# Designing a minibinder for a Citrus Agenet domain-containing protein

Target sequence: MANSVKRLVEVCSKEDGFLGSYFEAKLVQRVSKDKFLVEFLTLVSEEEDENEKLREVVDATEVRPCPPEIAVAEFDVMEKVDAYDRDGWWVGRVTGKECGEDKYFVHFDSTGDEFVYPGHLLRVHQEWEDGPWVPSHGRSHQEQH

Starting binder: QARITDSEKAKRYMAQMRNFYRRFREALERGASIAALRVEYNAFLKRAEGARGNPELYTELRKYISEMEREIRRLEQ

Predicted complex (target, then binder):
Amino acid sequence: MANSVKRLVEVCSKEDGFLGSYFEAKLVQRVSKDKFLVEFLTLVSEEEDENEKLREVVDATEVRPCPPEIAVAEFDVMEKVDAYDRDGWWVGRVTGKECGEDKYFVHFDSTGDEFVYPGHLLRVHQEWEDGPWVPSHGRSHQEQH
Amino acid sequence: QARITDSEKAKRYMAQMRNFYRRFREALERGASIAALRVEYNAFLKRAEGARGNPELYTELRKYISEMEREIRRLEQ
Repeated sequence: MANSVKRLVEVCSKEDGFLGSYFEAKLVQRVSKDKFLVEFLTLVSEEEDENEKLREVVDATEVRPCPPEIAVAEFDVMEKVDAYDRDGWWVGRVTGKECGEDKYFVHFDSTGDEFVYPGHLLRVHQEWEDGPWVPSHGRSHQEQH
Repeated sequence: QARITDSEKAKRYMAQMRNFYRRFREALERGASIAALRVEYNAFLKRAEGARGNPELYTELRKYISEMEREIRRLEQ
């Protein structure tokens, strides 16, 4: 079966409390020209010991397709990345790395935090402008979308 | 971060914050070091700043903050 898997999307908000994060969701249906009903994959509607995933009517501007995977051997210092943590992707910038240790220091402008991640929890940050995808860091290779 | 006033956005924000709290609880249950627990606690605190413009929301976050602080103090004895 070529999968007819429900369309997965990422939801982000430009409002303060959510700035710099992307959370995966299933696209349940279009509610109107400008609104979608989504069901989050990891966010739950109540305490984490509850079973129900959060559903929300979101603006279409908060929704993007899941970005294509860009395989890289390593991330560069100063590169904008998304770090997977706490069940979502958080936008940050690599500020240092320990080669041979698979450790990257990532700074998050939204909080001023700096944390350490292995490379497999990082991805190249990409922007969606109604297609095509645009990597934030200048990767001189051909762009893939 | 200071202006989460929409009730649906507040629900999404709280769901995200519960994920931060769950990381702390999981570390606690597996016997992580006090240093590892403080990492999770500080991550929660930094994100909790996003709710400082919403007193009701911040009051809910204070419950989690107080609980984490109690657990760390208990382990430091």

All structures and binding outcomes here are a model's predictions, not laboratory measurements.

## 1. What does p.Lys11Asn/p.Arg18Leu/p.Phe20Asn do to the binder?

On binder helix 1, Lys11 grazes target Leu54, Arg18 hydrogen-bonds to the backbone of target Val44 and Ser45, and Phe20 rests on target Arg86 and Trp90. By the model, this design is much less likely to bind than the start, which remains the template. It has no reliable pose, but losing both hydrogen bonds and aromatic packing is a plausible cause.

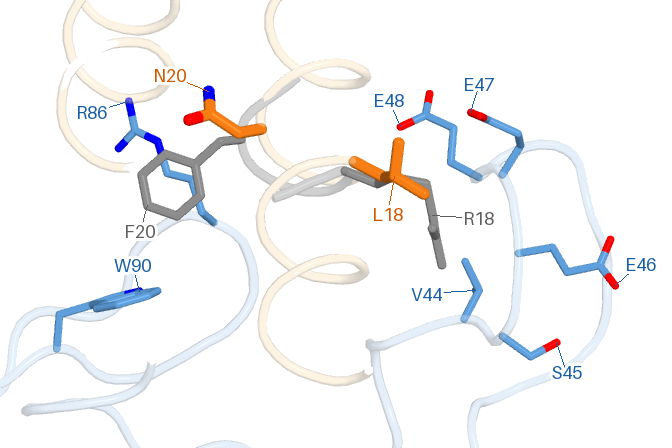
Substitutions p.Arg18Leu/p.Phe20Asn, overlaid on the earlier pose near target Val44, Ser45, Arg86 and Trp90, with old side chains gray, new ones orange and target residues blue. Each close-up shows one of several predicted models, with close polar atoms joined by dashes; the text counts only contacts that most of the models share.

## 2. How does p.Glu8Gln/p.Tyr13Arg/p.Ala43Leu fare?

Binder Glu8 sits against the like-charged target Glu56, Tyr13 lies on target Phe18, and Ala43, on helix 2, hardly reaches target Arg86 and Phe115. The model finds this design more likely to bind, and it becomes the template. Gln8 removes the repulsion, Arg13 adds a salt bridge to target Glu15 and a hydrogen bond to target Asp16's backbone, and Leu43 packs against target Thr111 and Phe115. Any of these may help.

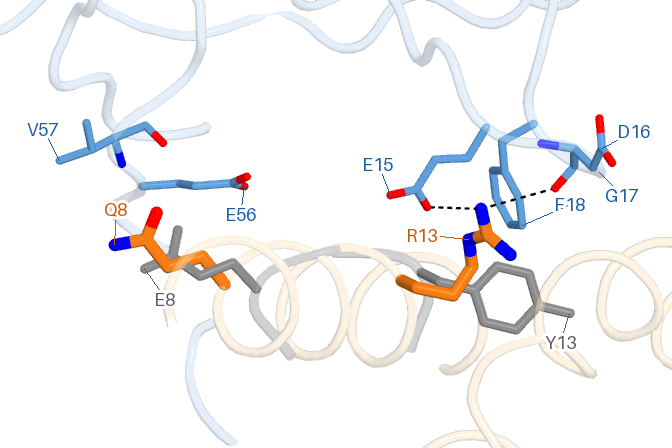
Substitutions p.Glu8Gln/p.Tyr13Arg near target Glu15, Asp16, Phe18 and Glu56.

## 3. What follows from p.Arg12Gln/p.Arg13Ala?

Binder Arg12 pairs with target Glu56 and Glu62 while lying on target Phe40 and Leu54; Arg13 pairs with target Glu15. Binding becomes much less likely, by the model. Both replacements keep some packing, but the salt bridges vanish, suggesting that this acidic surface needs positive partners.

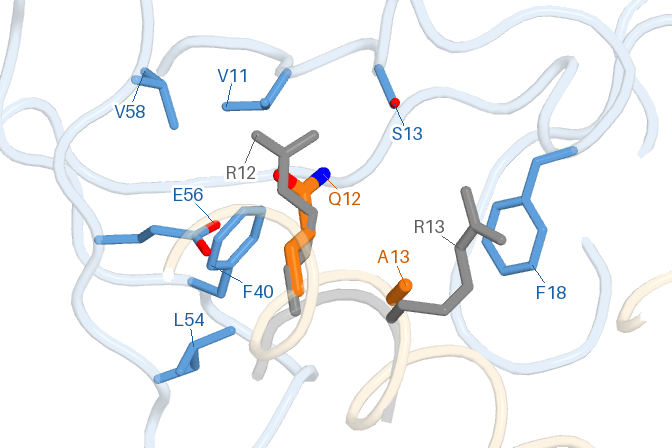
Substitutions p.Arg12Gln/p.Arg13Ala near target Phe18, Phe40 and Glu56.

## 4. What about p.Gln16Glu/p.Arg23Met/p.Arg47Val?

Binder Gln16 touches target Phe18, Phe23 and Leu43, and Arg23 pairs with target Asp85. Arg47 rests on target Phe18, Trp90 and Thr111, hydrogen-bonding to target Ser110 and the Gly17 backbone. The model rates the design less likely to bind. Glu16 puts charge on a hydrophobic patch, Met23 lacks the salt bridge and Val47 falls short, so each may contribute.

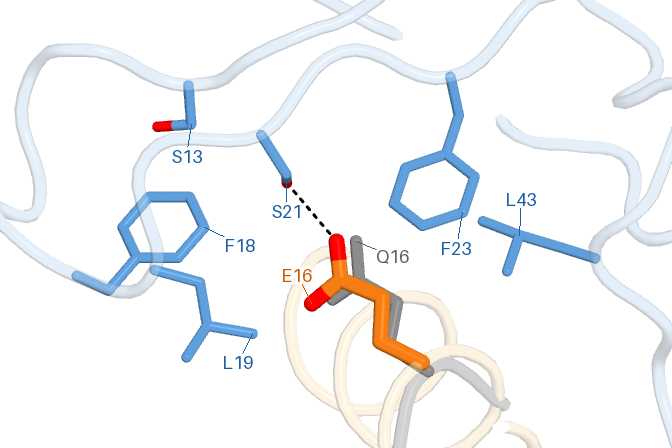
Substitution p.Gln16Glu near target Phe18, Phe23 and Leu43.

## 5. Does p.Glu40Gln/p.Leu43Met matter?

On helix 2, binder Glu40 forms a salt bridge with target Arg86, and Leu43 contacts target Thr111 and Phe115. This design is less likely to bind, by the model. Gln40 offers just a neutral hydrogen bond, and Met43 trades target Thr111 for Arg86; either may be the poorer fit.

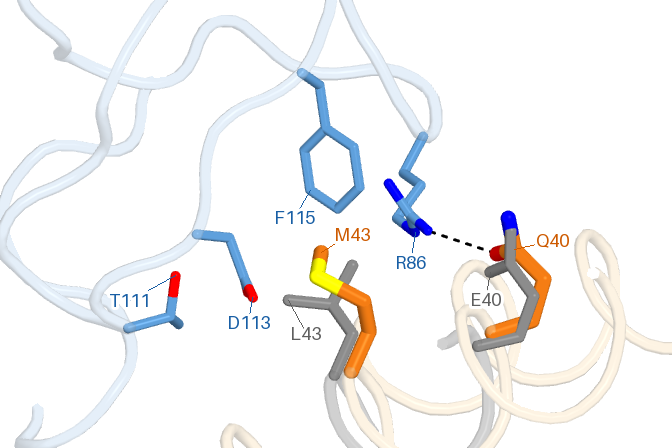
Substitutions p.Glu40Gln/p.Leu43Met near target Arg86, Thr111 and Phe115.

## 6. How does p.Asn19Gln/p.Arg47Gln compare?

Binder Asn19 touches target Arg86 and Asp87, hydrogen-bonding to the former's backbone, while Arg47 spans target Gly17 to Ser110. The model makes binding less likely. Gln19 keeps the packing without the bond, and Gln47 merely brushes its neighbours, probably lacking arginine's reach.

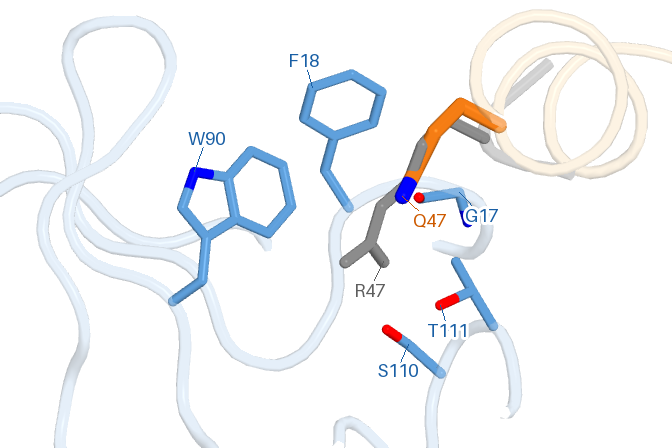
Substitution p.Arg47Gln near target Gly17, Trp90 and Ser110.

## 7. What happens with p.Arg13Tyr/p.Arg23Met/p.Arg47Pro?

These binder arginines engage target Glu15, Asp85 and Ser110, respectively. By the model, the result is much less likely to bind. Their polar bonds all disappear, and Pro47, touching only target Phe18, may also distort helix 2.

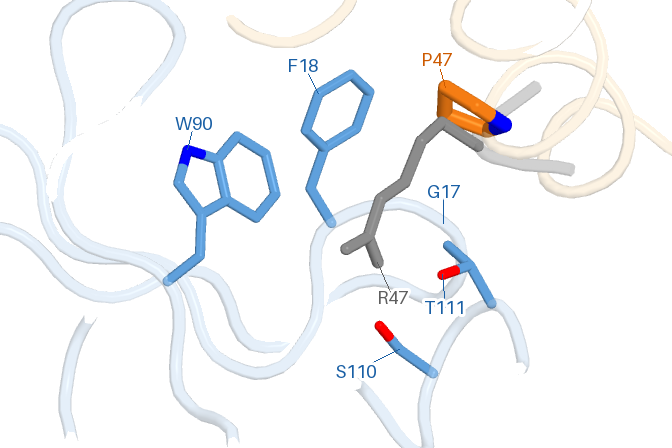
Substitution p.Arg47Pro near target Phe18, Trp90 and Ser110.

## 8. Where does p.Arg12Leu/p.Asn19Leu/p.Glu40Ala lead?

Binder Arg12 pairs with target Glu56 and Glu62, while Asn19 and Glu40 both bond to target Arg86. The model judges binding much less likely. Leu12 retains only target Phe40, Leu19 touches target Leu43 and Asp87, and Ala40 has no stable partner. The new packing apparently cannot replace the salt bridges.

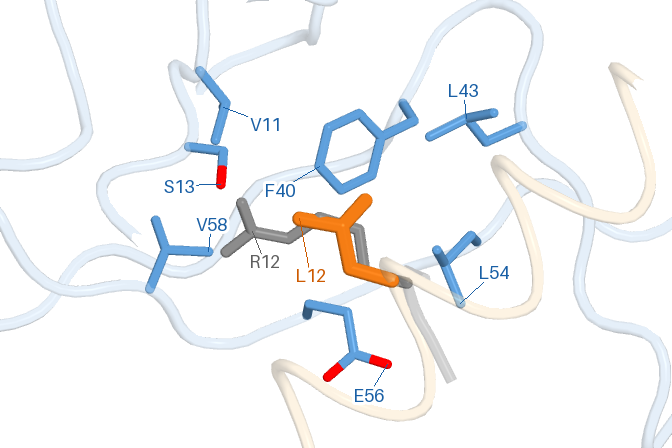
Substitution p.Arg12Leu near target Phe40, Leu54 and Glu56.

## 9. What is the effect of p.Arg23Tyr/p.Leu43Asp?

Binder Arg23 pairs with target Asp85, and Leu43 leans on target Thr111 and Phe115. The design comes out less likely to bind, by the model. Tyr23 swaps its salt bridge for a hydrogen bond to target Asp87. Asp43 loses the packing and is probably repelled by target Asp113.

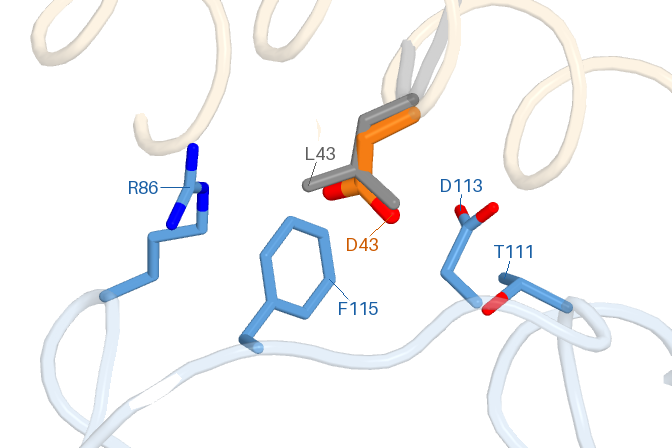
Substitution p.Leu43Asp near target Thr111, Asp113 and Phe115.

## 10. How about p.Met17Ile/p.Asn19Glu?

Binder Met17 touches target Phe18, and Asn19 lies against target Arg86 and Asp87. In the model, this pair leaves the binder much less likely to bind. Ile17 loses the ring contact, and Glu19 brings negative charge beside target Asp87, a likely source of repulsion.

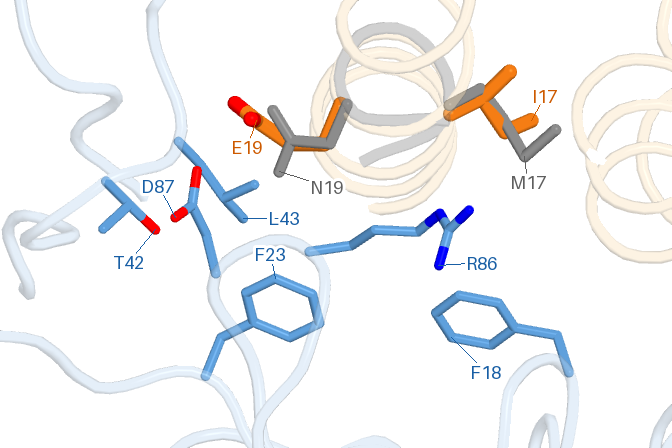
Substitutions p.Met17Ile/p.Asn19Glu near target Phe18, Arg86 and Asp87.

## 11. What does p.Arg13Tyr/p.Arg23Met change?

Binder Arg13 and Arg23 pair with target Glu15 and Asp85. The model finds the design less likely to bind. Tyr13 and Met23 still rest on target Phe18 and Arg86, but without salt bridges. Design 7 differs only by p.Arg47Pro and falls further, implicating that substitution in the extra loss.

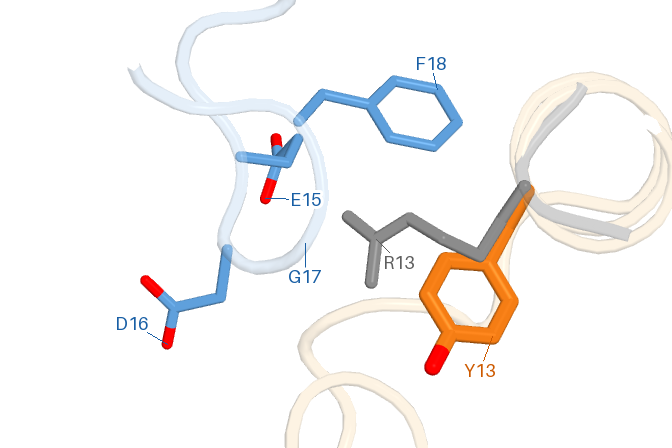
Substitution p.Arg13Tyr near target Glu15, Asp16 and Phe18.

## 12. How does p.Arg12Val/p.Arg18Tyr/p.Val39Trp perform?

Binder Arg12 pairs with target Glu56 and Glu62, Arg18 touches target Glu47, and Val39 meets target Phe115. Binding is much less likely, by the model. Trp39 keeps its partner, but Tyr18 has none, Val12 cannot form salt bridges, and binder Lys9 also loses target Glu62. Lost charge pairing again seems responsible.

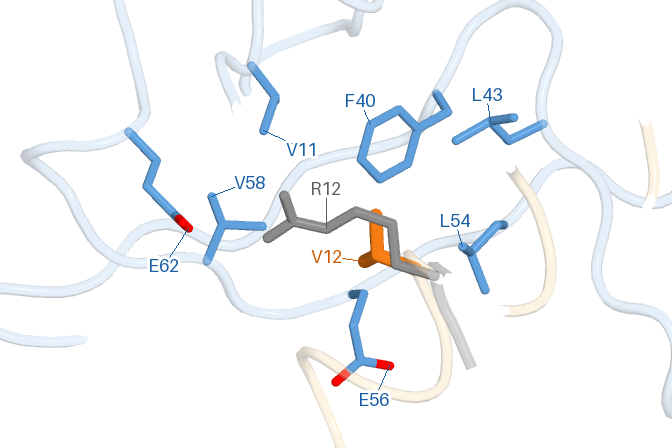
Substitution p.Arg12Val near target Phe40, Glu56 and Glu62.

## 13. What comes of p.Lys9His/p.Met17Val/p.Arg22Lys?

Binder Lys9 pairs with target Glu62, Met17 rests on target Phe18, and Arg22 skims target Asp87. The model considers this design much less likely to bind. His9 touches target Glu15 instead, while Val17 and Lys22 make only faint contacts. The lost salt bridge and thinner packing may both count.

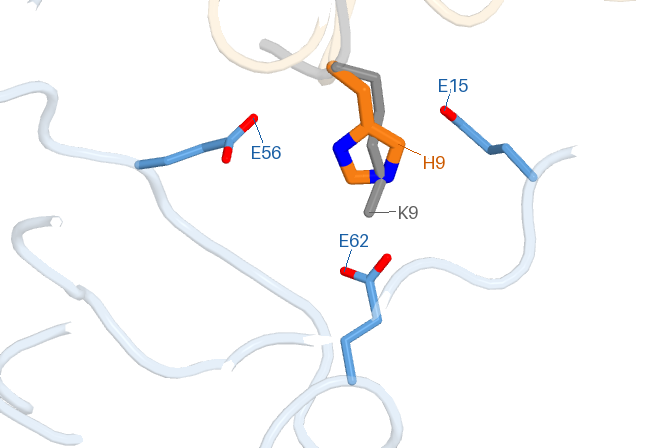
Substitution p.Lys9His near target Glu15 and Glu62.

## 14. Does p.Gln16His/p.Arg22Glu make a difference?

Binder Gln16 sits among target Phe18, Phe23 and Leu43, with Arg22 near target Asp87. By the model, the design is much less likely to bind. His16 loses target Leu43, and Glu22 finds no lasting partner. Salt bridges appear elsewhere, so the contacts do not fully explain the drop.

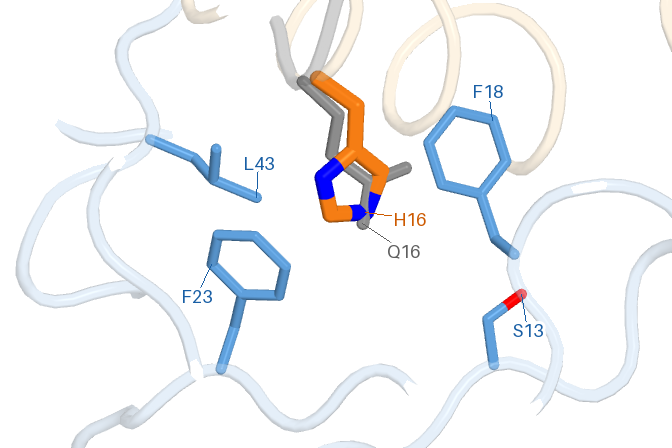
Substitution p.Gln16His near target Phe18, Phe23 and Leu43.

## 15. What results from p.Arg13His/p.Arg23Trp?

Binder Arg13 and Arg23 reach target Glu15 and Asp85 through salt bridges. The model rates binding less likely. His13 lies on target Phe18, and Trp23 on target Arg86 and Asp87, but these rings seem poor substitutes for charge.

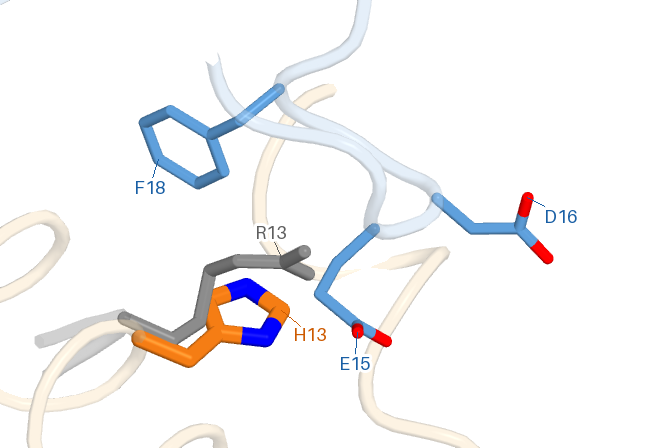
Substitution p.Arg13His near target Glu15, Asp16 and Phe18.

## 16. How does p.Asn19Val/p.Ala51Val turn out?

Binder Asn19 hydrogen-bonds to target Arg86's backbone, while Ala51, on helix 2, has no steady target partner. This design is more likely to bind, by the model, and becomes the template. Val19 packs against target Arg86 and Asp87 without the bond, Val51 stays clear of the target, and binder Arg13 shifts a hydrogen bond to target Ser13. These contacts do not clearly explain the gain, and neither valine is tested alone.

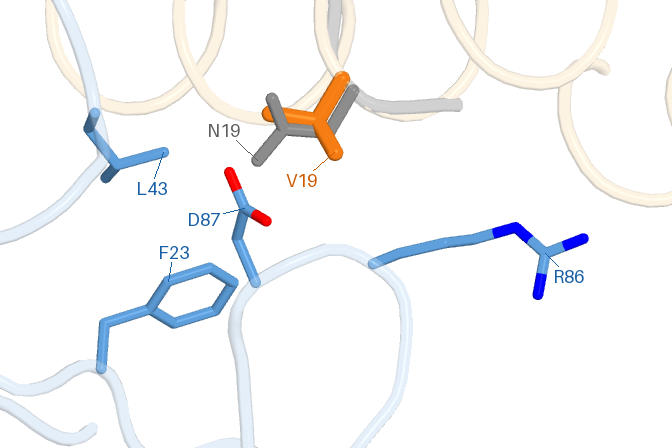
Substitution p.Asn19Val near target Arg86 and Asp87.

## 17. What does p.Arg3Pro/p.Arg23Met/p.Gly50Leu do?

Binder Arg3, in a loop, grazes target Glu15, Arg23 pairs with target Asp85, and Gly50 lightly meets target Asp16 and Gly17. The model finds this design less likely to bind than the template. Pro3 loses contact and Leu50 settles on target Gly17, while Met23 gives up the salt bridge, a plausible cost.

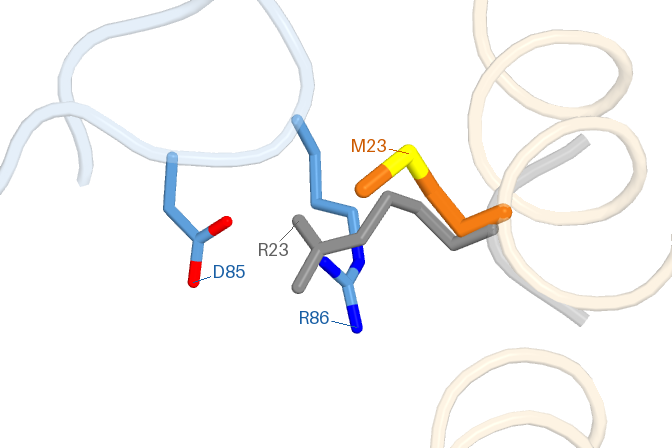
Substitution p.Arg23Met near target Asp85 and Arg86.

## What does this target want from a binder?

The best is design 16, carrying p.Glu8Gln/p.Tyr13Arg/p.Asn19Val/p.Ala43Leu/p.Ala51Val. By the model, it is much more likely to bind than the start.

Its sequence: QARITDSQKAKRRMAQMRVFYRRFREALERGASIAALRVEYNLFLKRAEGVRGNPELYTELRKYISEMEREIRRLEQ

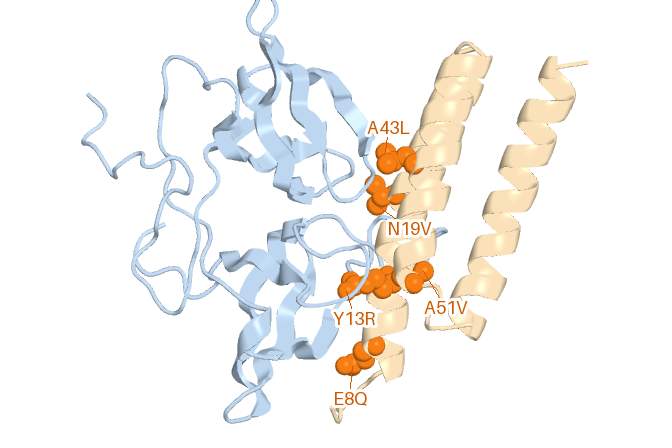
The final complex, with the target pale blue, the binder pale orange and side chains that differ from the start as orange spheres.

The predictions favor long, positive side chains on helix 1: binder Lys9 and Arg12 for target Glu62 and Glu56, Arg13 for the target's Glu15–Asp16 loop, Arg18 for the Val44–Glu47 loop, and Arg23 for Asp85. On helix 2, they favor Arg47 reaching across target Trp90 to Ser110, and acidic Glu40 opposite target Arg86.

Uncharged residues supply packing: binder Gln16 and Met17 on target Phe18, compact Val19 against target Arg86 and Asp87, Phe20 on target Trp90, and Leu43 on target Phe115. Because substitutions come in groups, individual roles remain inferences. The predictions argue against removing the salt-bridging residues, shortening Arg47 or replacing it with proline, and placing acids at binder positions 8, 16, 19, 22 or 43.